# Substitutions in a minibinder against DarP

The target is DarP, a dual-action ribosomal maturation protein from Pseudomonadota.

Target sequence: MSNIFNNQNEDEVSTEISKTKRKEQMNDLQDLGIELVKLGKEKLAKLDLPSYLLDAIKEAQRLTANGAIRRQYQYIGKLMRKEIDADDLRKKIAYLNGDSIEATRNFHLAEKWRDKLLETDSALDEFITEYSGFDIGELRSLLRTVRREREHQQNKNFTKLFRLIKVIIEGGQQ

Starting binder, 80 residues: PLEEISPEMVIGYLMAVRILKRSGGDPEKIQQAKDIIRNWEEFVNDPDYDYYDEEDYLEDMEDLEEFKEENLELLKILLQ

Predicted complex (target, then binder):
């Protein structure tokens, strides 16, 4: 009797701590789901979310009644407990929002490569040795276009060039 | 049938009906809609999530009847 009673008391305390920890984890996942609801369509597409979760997020974006929205956030939070790697997802969101060291590094690296590629033809050969999986002809043609534009004091494709280089860098080194 | 749709399931069925309205009856999309209903059913029955107070229940009751009237044919497909 006393051993069972003592075990019950320890189990009740452990259960209360476990309930609090589980509630915090549920709240953290719900908050992450709310972040997803606030993301724009373009950023959501880059996350490759499962369809069951993406459908729920899109519905939350349509709802207008406060009770319905609150309930939908709870539902999304439950869905997040399934096959979602929350730590990986947080890293991806931080990257998309520009809040990561890697995002800052890639931004500056793309600026550096853009300027280098515009300055010399040999820079393209160097770039090809470091990066793969892109259309070399597309990059070469865009570089020539931007060089010609700048000779005539135009910058129509300068940002497009930067974005192309940044996407290539994000695809990774050989 | 329709009377088996509880008020707390309204949003789940709304999501399912939205899938069907976009697909025109594609069997894969019908299964996707039924999967949404199953996921929502698991949610409303999960003791970890406290989803009802009196205001939410009353709101769902009003929404449910209007929803059933507007979507009768699609709901029949889902309840098969």
């Amino acid at each position: 009797m006393s051993n069972i009673f003592n075990n019950q008391n320890e189990d009740e305390v452990s259960t209360e701590i476990s309930k609090t920890k589980r509630k915090e984890q549920m709240n953290d996942l719900q908050d992450l789901g709310i972040e997803l609801v606030k993301l724009g369509k373009e950023k959501l597409a880059k996350l490759d979310l499962p369809s069951y979760l993406l459908d729920a997020i899109k519905e939350a974006q349509r709802l207008t009644a406060n009770g319905a929205i609150r309930r939908q956030y709870q539902y999304i939070g439950k869905l997040m407990r399934k096959e979602i790697d929350a730590d990986d997802l947080r890293k991806k969101i931080a990257y998309l929002n520009g809040d990561s060291i890697e995002a800052t590094r890639n931004f500056h690296l793309a600026e550096k490569w853009r300027d280098k590629l515009l300055e010399t033809d040999s820079a393209l050969d160097e770039f090809i040795t470091e990066y793969s999986g892109f259309d070399i002809g597309e990059l070469r043609s865009l570089l020539r276009t931007v060089r010609r534009e700048r000779e005539h004091q135009q910058n129509k494709n300068f940002t497009k060039l930067f974005r192309l280089i940044k996407v290539i860098i994000e695809g990774g080194q050989q | 049938p329709l009377e088996e749709i509880s008020p707390e399931m309204v949003i789940g069925y709304l999501m399912a009906v939205r899938i069907l309205k976009r697909s025109g009856g594609d069997p894969e999309k019908i299964q996707q809609a039924k999967d949404i209903i199953r996921n929502w059913e698991e949610f409303v029955n999960d003791p970890d999530y406290d989803y009802y107070d009196e205001e939410d229940y009353l709101e769902d009751m009003e929404d449910l009847e209007e929803f059933k009237e507007e979507n009768l044919e699609l709901l029949k497909i889902l309840l098969q």

The site is mostly helical. On the target, basic R70, R71, K78, R81 and K82 surround Y75 and L79, with acidic D55 and E59 to one side. All structures and binding effects here are computed, not measured. Each mutant is compared with the parent sequence, the best design up to that point.

## W40Y

Binder W40, in helix 2, packs against target R71, Q72 and Y75. When introduced into this binder, W40Y is predicted to improve binding, and it is carried forward. The tyrosine retains only target Y75, while binder Y49 gains target Q74. In this background, the smaller ring may let its neighbours settle more closely.

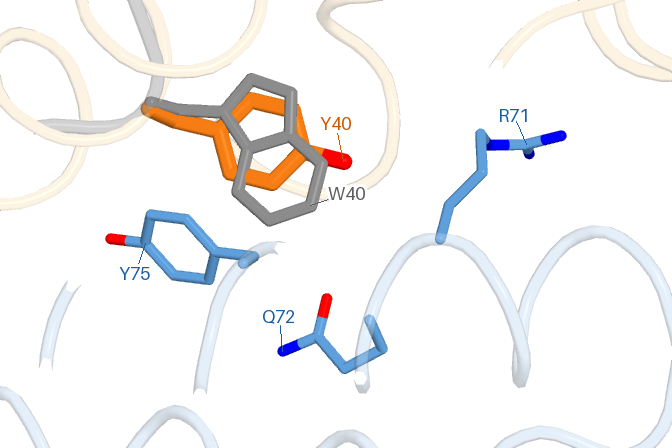
W40Y beside target R71, Q72 and Y75, with the old side chain gray, the new one orange and target residues blue. Dashes in these pictures mark polar contacts in a single prediction; some don't hold up in repeat predictions, and the text doesn't count them.

## Y52Q

Binder Y52 lies in a loop, against target R71. Y52Q leaves predicted binding about unchanged and is not kept. Glutamine makes no lasting contact, but binder Y57 picks up target A68, which may compensate.

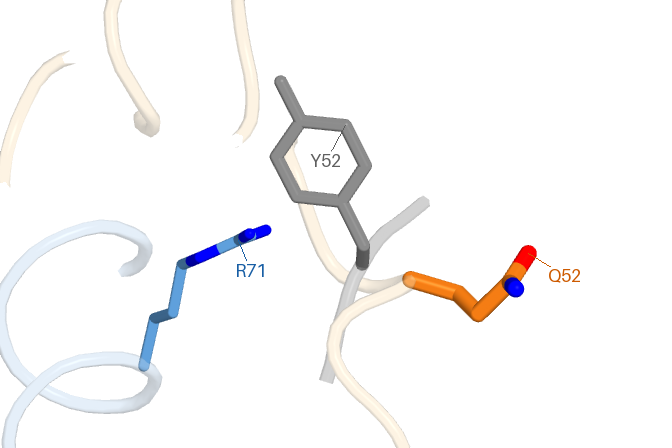
Y52Q beside target R71.

## E42V

Binder E42, in helix 2, only grazes target K78 and K82. The E42V variant is predicted to show weaker binding than the parent sequence. Valine still brushes K78, but binder N39 loses its packing on target Y75 and hydrogen bond to K82. An acid near these lysines may help even without a steady salt bridge.

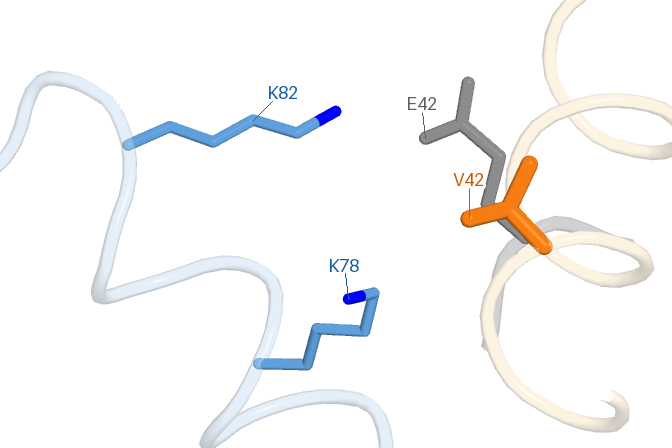
E42V beside target K78 and K82.

## F43M and D56T

Binder F43, in helix 2, packs against target Q74, Y75 and K78, and D56, in helix 3, forms a salt bridge with target R70. The pair appears to impair predicted binding greatly. Methionine reaches the same residues, while threonine trades the salt bridge for packing on target G67. Losing either the rigid ring or the charge could be responsible.

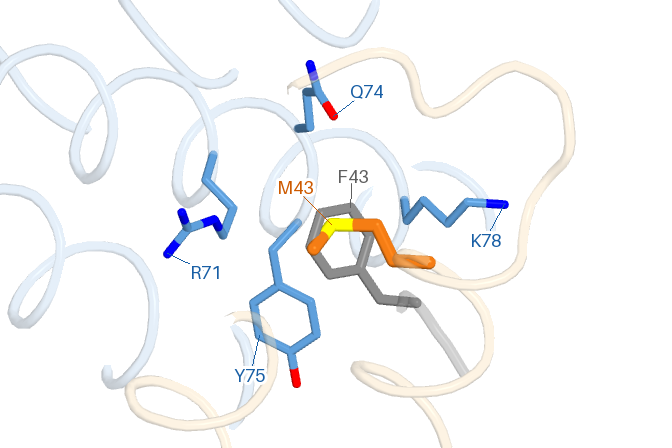
F43M beside target R71, Q74, Y75 and K78.

## R22E, F43M and D50E

Binder R22, in helix 1, sits near the like-charged target R62, loop residue D50 skims target Q74, and F43 rests on target Q74, Y75 and K78. In this binder, the substitutions are predicted to impair binding severely. E22 has no stable partner, E50 makes a backbone hydrogen bond to Q74, and M43 keeps the ring's partners. As in the previous mutant, binder Y49 comes off target K78, casting suspicion on the shared F43M.

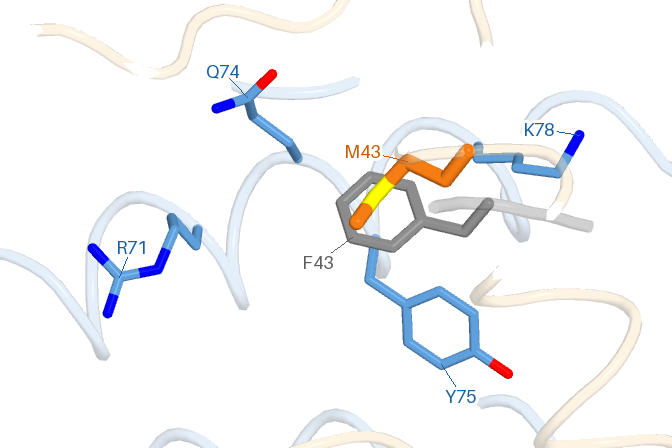
F43M beside target R71, Q74, Y75 and K78.

## D46Y, Y49R and Y51V

In the binder loop, D46 forms a salt bridge with target K78. Y49 packs against target M26, Q74 and K78 and hydrogen-bonds to R81, while Y51 makes a backbone hydrogen bond to target R70. The combination weakens predicted binding. Y46 lies against K78 and hydrogen-bonds to R81, but R49 and V51 hardly reach the target. Removing an acid and adding an arginine probably suits this basic patch poorly.

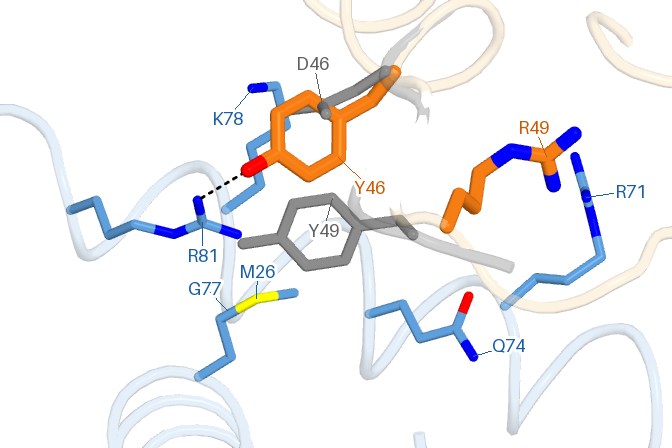
Y49R and D46Y beside target M26, R71, Q74, G77, K78 and R81.

## Y40F and F43I

Binder Y40 and F43 both lean on target Y75, with F43 also covering Q74 and K78. This variant is expected to show far weaker binding than the parent sequence. It has no reliably modelled pose. Branched isoleucine may fit poorly where a flat ring lay, though the missing hydroxyl at 40 could also matter.

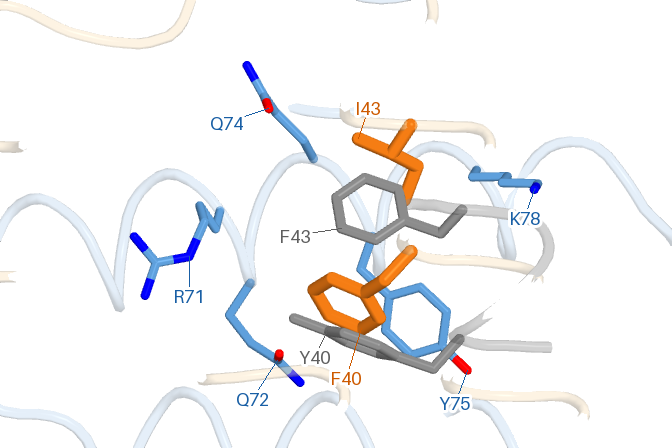
F43I and Y40F beside target R71, Q72, Q74, Y75 and K78.

## P7E, N39D and D60I

Binder P7, in helix 1, has no regular target contact. N39, in helix 2, packs against target Y75 and hydrogen-bonds to K82, and D60, in helix 3, pairs with target R71. The set appears to impair predicted binding drastically. The binder's placement becomes uncertain, perhaps because isoleucine cannot pair with R71, or because aspartate brings charge against target Y75.

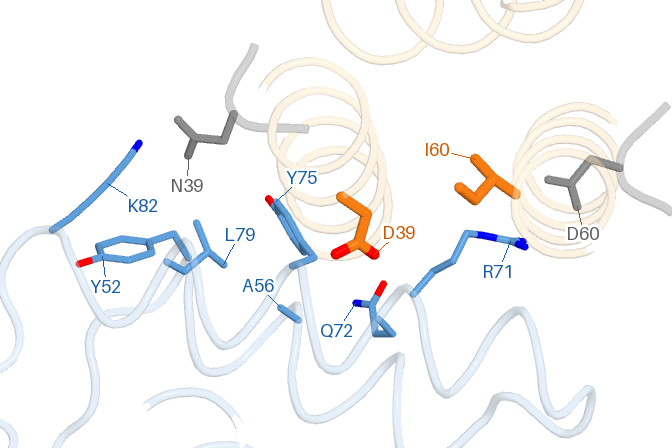
N39D and D60I, laid onto the parent's pose, beside target Y52, A56, R71, Q72, Y75, L79 and K82.

## V10F and E59K

Binder V10, in helix 1, makes no sustained target contact, and binder E59, in helix 3, just brushes target A65. Introduced together, V10F and E59K are predicted to improve binding, and both join the parent sequence. Neither new side chain engages the target steadily. Binder R22 gains a salt bridge with target D55, but so it did in E42V, and the contacts leave the improvement unexplained.

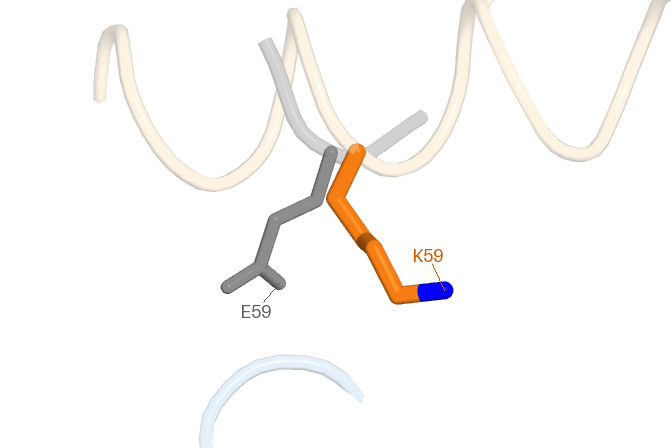
Binder substitution E59K, with no target residue close enough to draw.

## I11F, F43H and Y52N

Binder I11, in helix 1, lightly touches target E59, L63, R71 and Q72. F43 lies on target Q74, Y75 and K78, and binder Y52 on target R71. These substitutions weaken predicted binding sharply. F11 packs against target L63 and A68, H43 adds hydrogen bonds to target R71's backbone and K78, and N52 bonds to target R70. However, binder D48 and Y49 leave target M26, so the new polar contacts may come at the expense of loop packing.

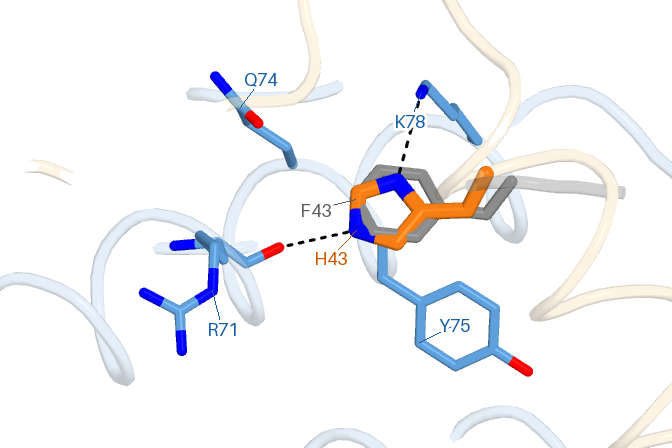
F43H beside target R71, Q74, Y75 and K78.

## I36Y and Y49F

Binder I36, in helix 2, grazes target D55 and Y75, while Y49 packs against target M26, Q74 and K78 and hydrogen-bonds to R81. The variant is predicted to show much weaker binding than the parent sequence. No dependable pose emerges. Phenylalanine lacks the hydroxyl available to R81, and tyrosine may crowd position 36.

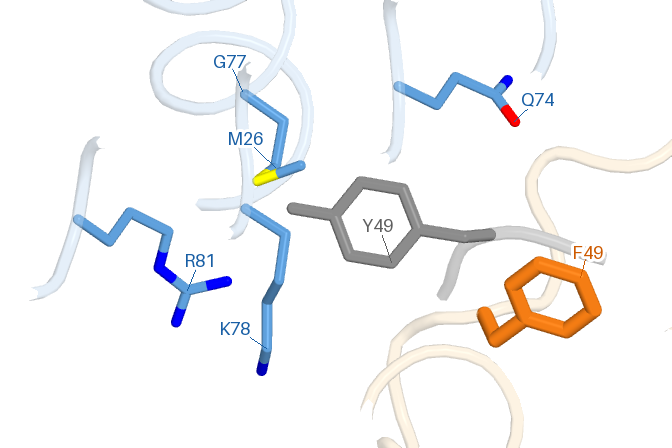
Y49F beside target M26, Q74, G77, K78 and R81.

## Q32E and Y51H

Binder Q32, in helix 2, hydrogen-bonds to target S51, and Y51 skims target R70, R71 and Q74. The pair appears to have no real effect on predicted binding and is not kept. E32 sits near the like-charged target D55, and H51 remains marginal, suggesting that both positions are peripheral.

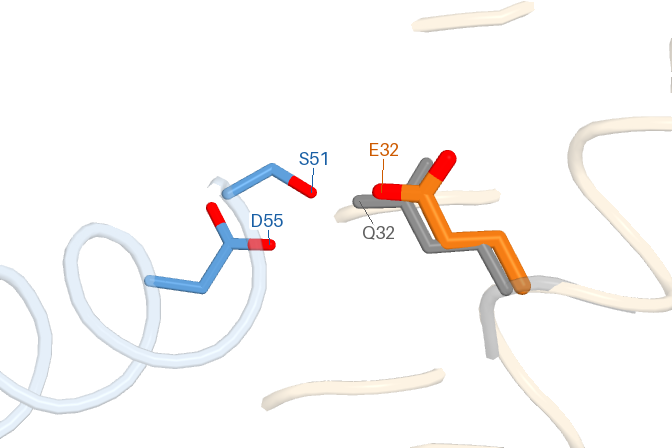
Q32E beside target S51 and D55.

## M15K, I19R and Y52E

In helix 1, binder M15 packs against target A56, E59 and Y75, and I19 brushes target D55. Binder Y52 rests on target R71. When introduced into this binder, these substitutions are expected to impair binding heavily. The complex cannot be modelled with confidence. Burying a lysine in methionine's partly nonpolar seat is a plausible cause, though it is not isolated.

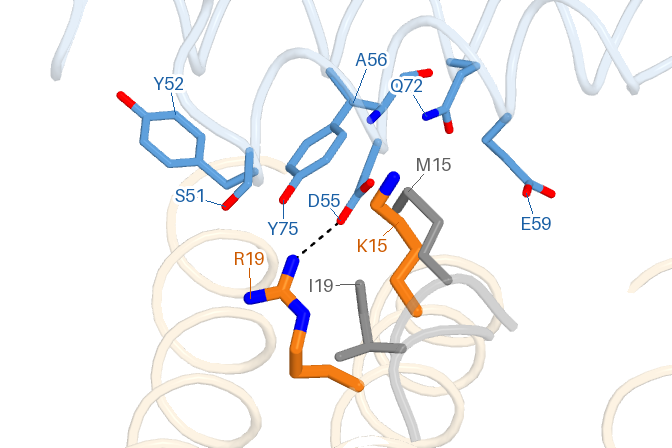
M15K and I19R beside target S51, Y52, D55, A56, E59, Q72 and Y75.

## R18Y and D46Y

Binder R18, in helix 1, forms a salt bridge with target E59 and lies against R62, while D46 pairs with target K78. The substitutions greatly weaken predicted binding. The pose shifts, with Y18 against R62 and Y46 making a backbone hydrogen bond to K78. The lost salt bridges may have anchored opposite sides of the site.

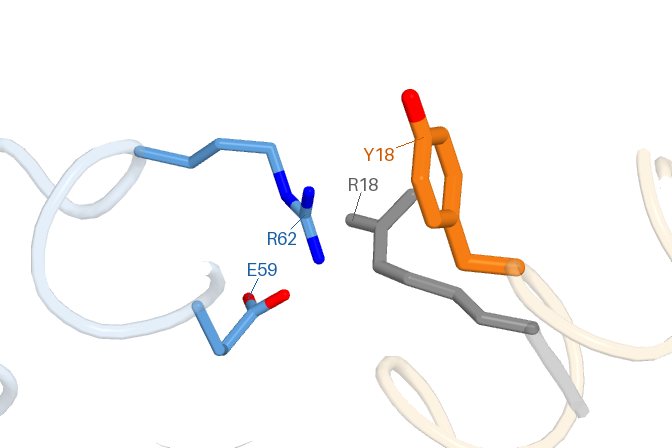
R18Y beside target E59 and R62.

## L14R, R38K and N39M

Binder L14, in helix 1, packs against target E59. In helix 2, R38 has no consistent partner, and N39 touches target L79 and hydrogen-bonds to K82. This variant is expected to show stronger binding than the parent sequence, which it replaces. R14 forms a salt bridge with E59, K38 stays free, and M39 packs against target Y52 and L79. Binder I36 also gains target Y52. Charge pairing and nonpolar packing may both contribute.

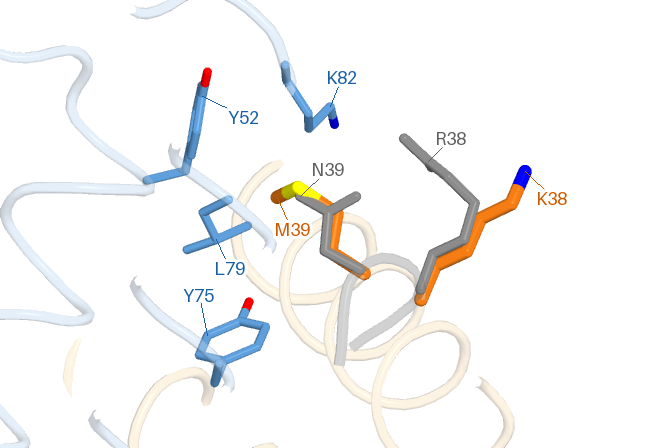
N39M and R38K beside target Y52, Y75, L79 and K82.

## Q32D

Binder Q32 hydrogen-bonds to target S51. Q32D appears to leave predicted binding much the same and is not kept. Aspartate finds no steady partner, so that hydrogen bond seems dispensable.

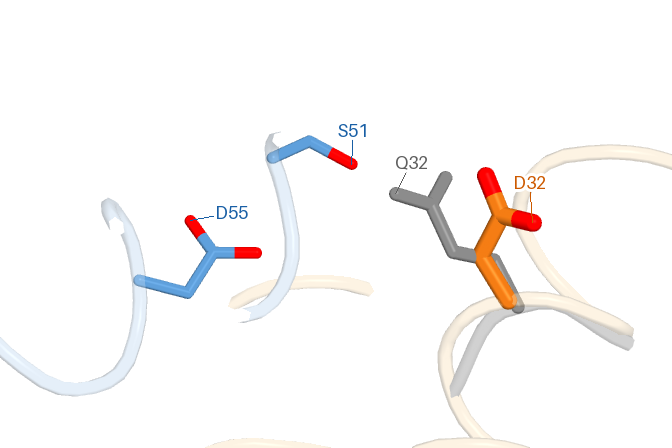
Q32D beside target S51 and D55.

## K38R and Y40W

Binder K38 has no stable target contact, and Y40 rests on target Y75. Introduced together, these reversions have essentially no effect on predicted binding, and the parent sequence stands. R38 stays free and tryptophan packs against Y75, so tyrosine's earlier advantage may depend on the surrounding sequence.

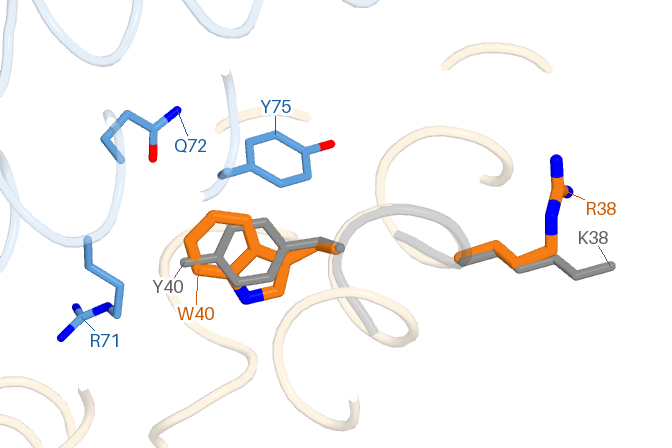
Y40W and K38R beside target R71, Q72 and Y75.

## What the target wants from a binder

The best design carries V10F, L14R, R38K, N39M, W40Y and E59K. It has a confidently modelled interface and is predicted to bind far better than the starting binder.

Final sequence: PLEEISPEMFIGYRMAVRILKRSGGDPEKIQQAKDIIKMYEEFVNDPDYDYYDEEDYLKDMEDLEEFKEENLELLKILLQ

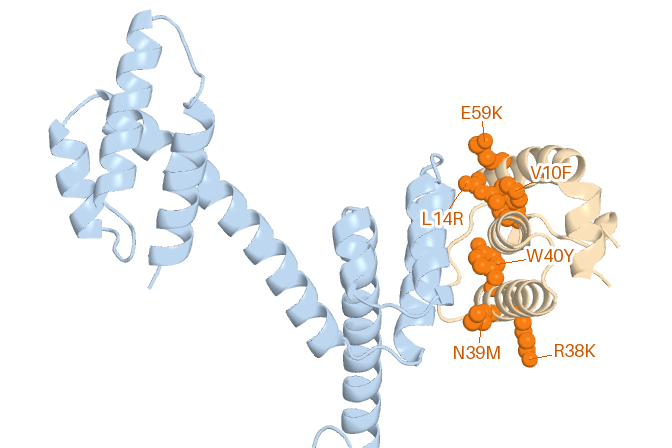
The final complex, with the target pale blue, the binder pale orange and side chains that differ from the start as orange spheres.

The predictions favor a nonpolar centre around target Y75, with methionine at binder position 15, tyrosine or tryptophan at 40, and phenylalanine at 43. Beside it, methionine at 39 covers target Y52 and L79, while tyrosine at 49 packs against target M26 and hydrogen-bonds to R81.

Around this centre, they favor complementary charges. Binder arginines at 14 and 18 meet target E59, and R22 meets target D55. Binder aspartates meet target K78 from position 46, R81 from 48, and R71 from 56 and 60. Binder position 32 tolerates other polar side chains.

The predictions argue against replacing binder E42 with valine, putting charge at 15 or removing the salt-bridging residues. Every mutant that replaces F43 or Y49 also fares worse. Apart from E42V, these warnings come from combined substitutions, so the cost of each alone remains uncertain.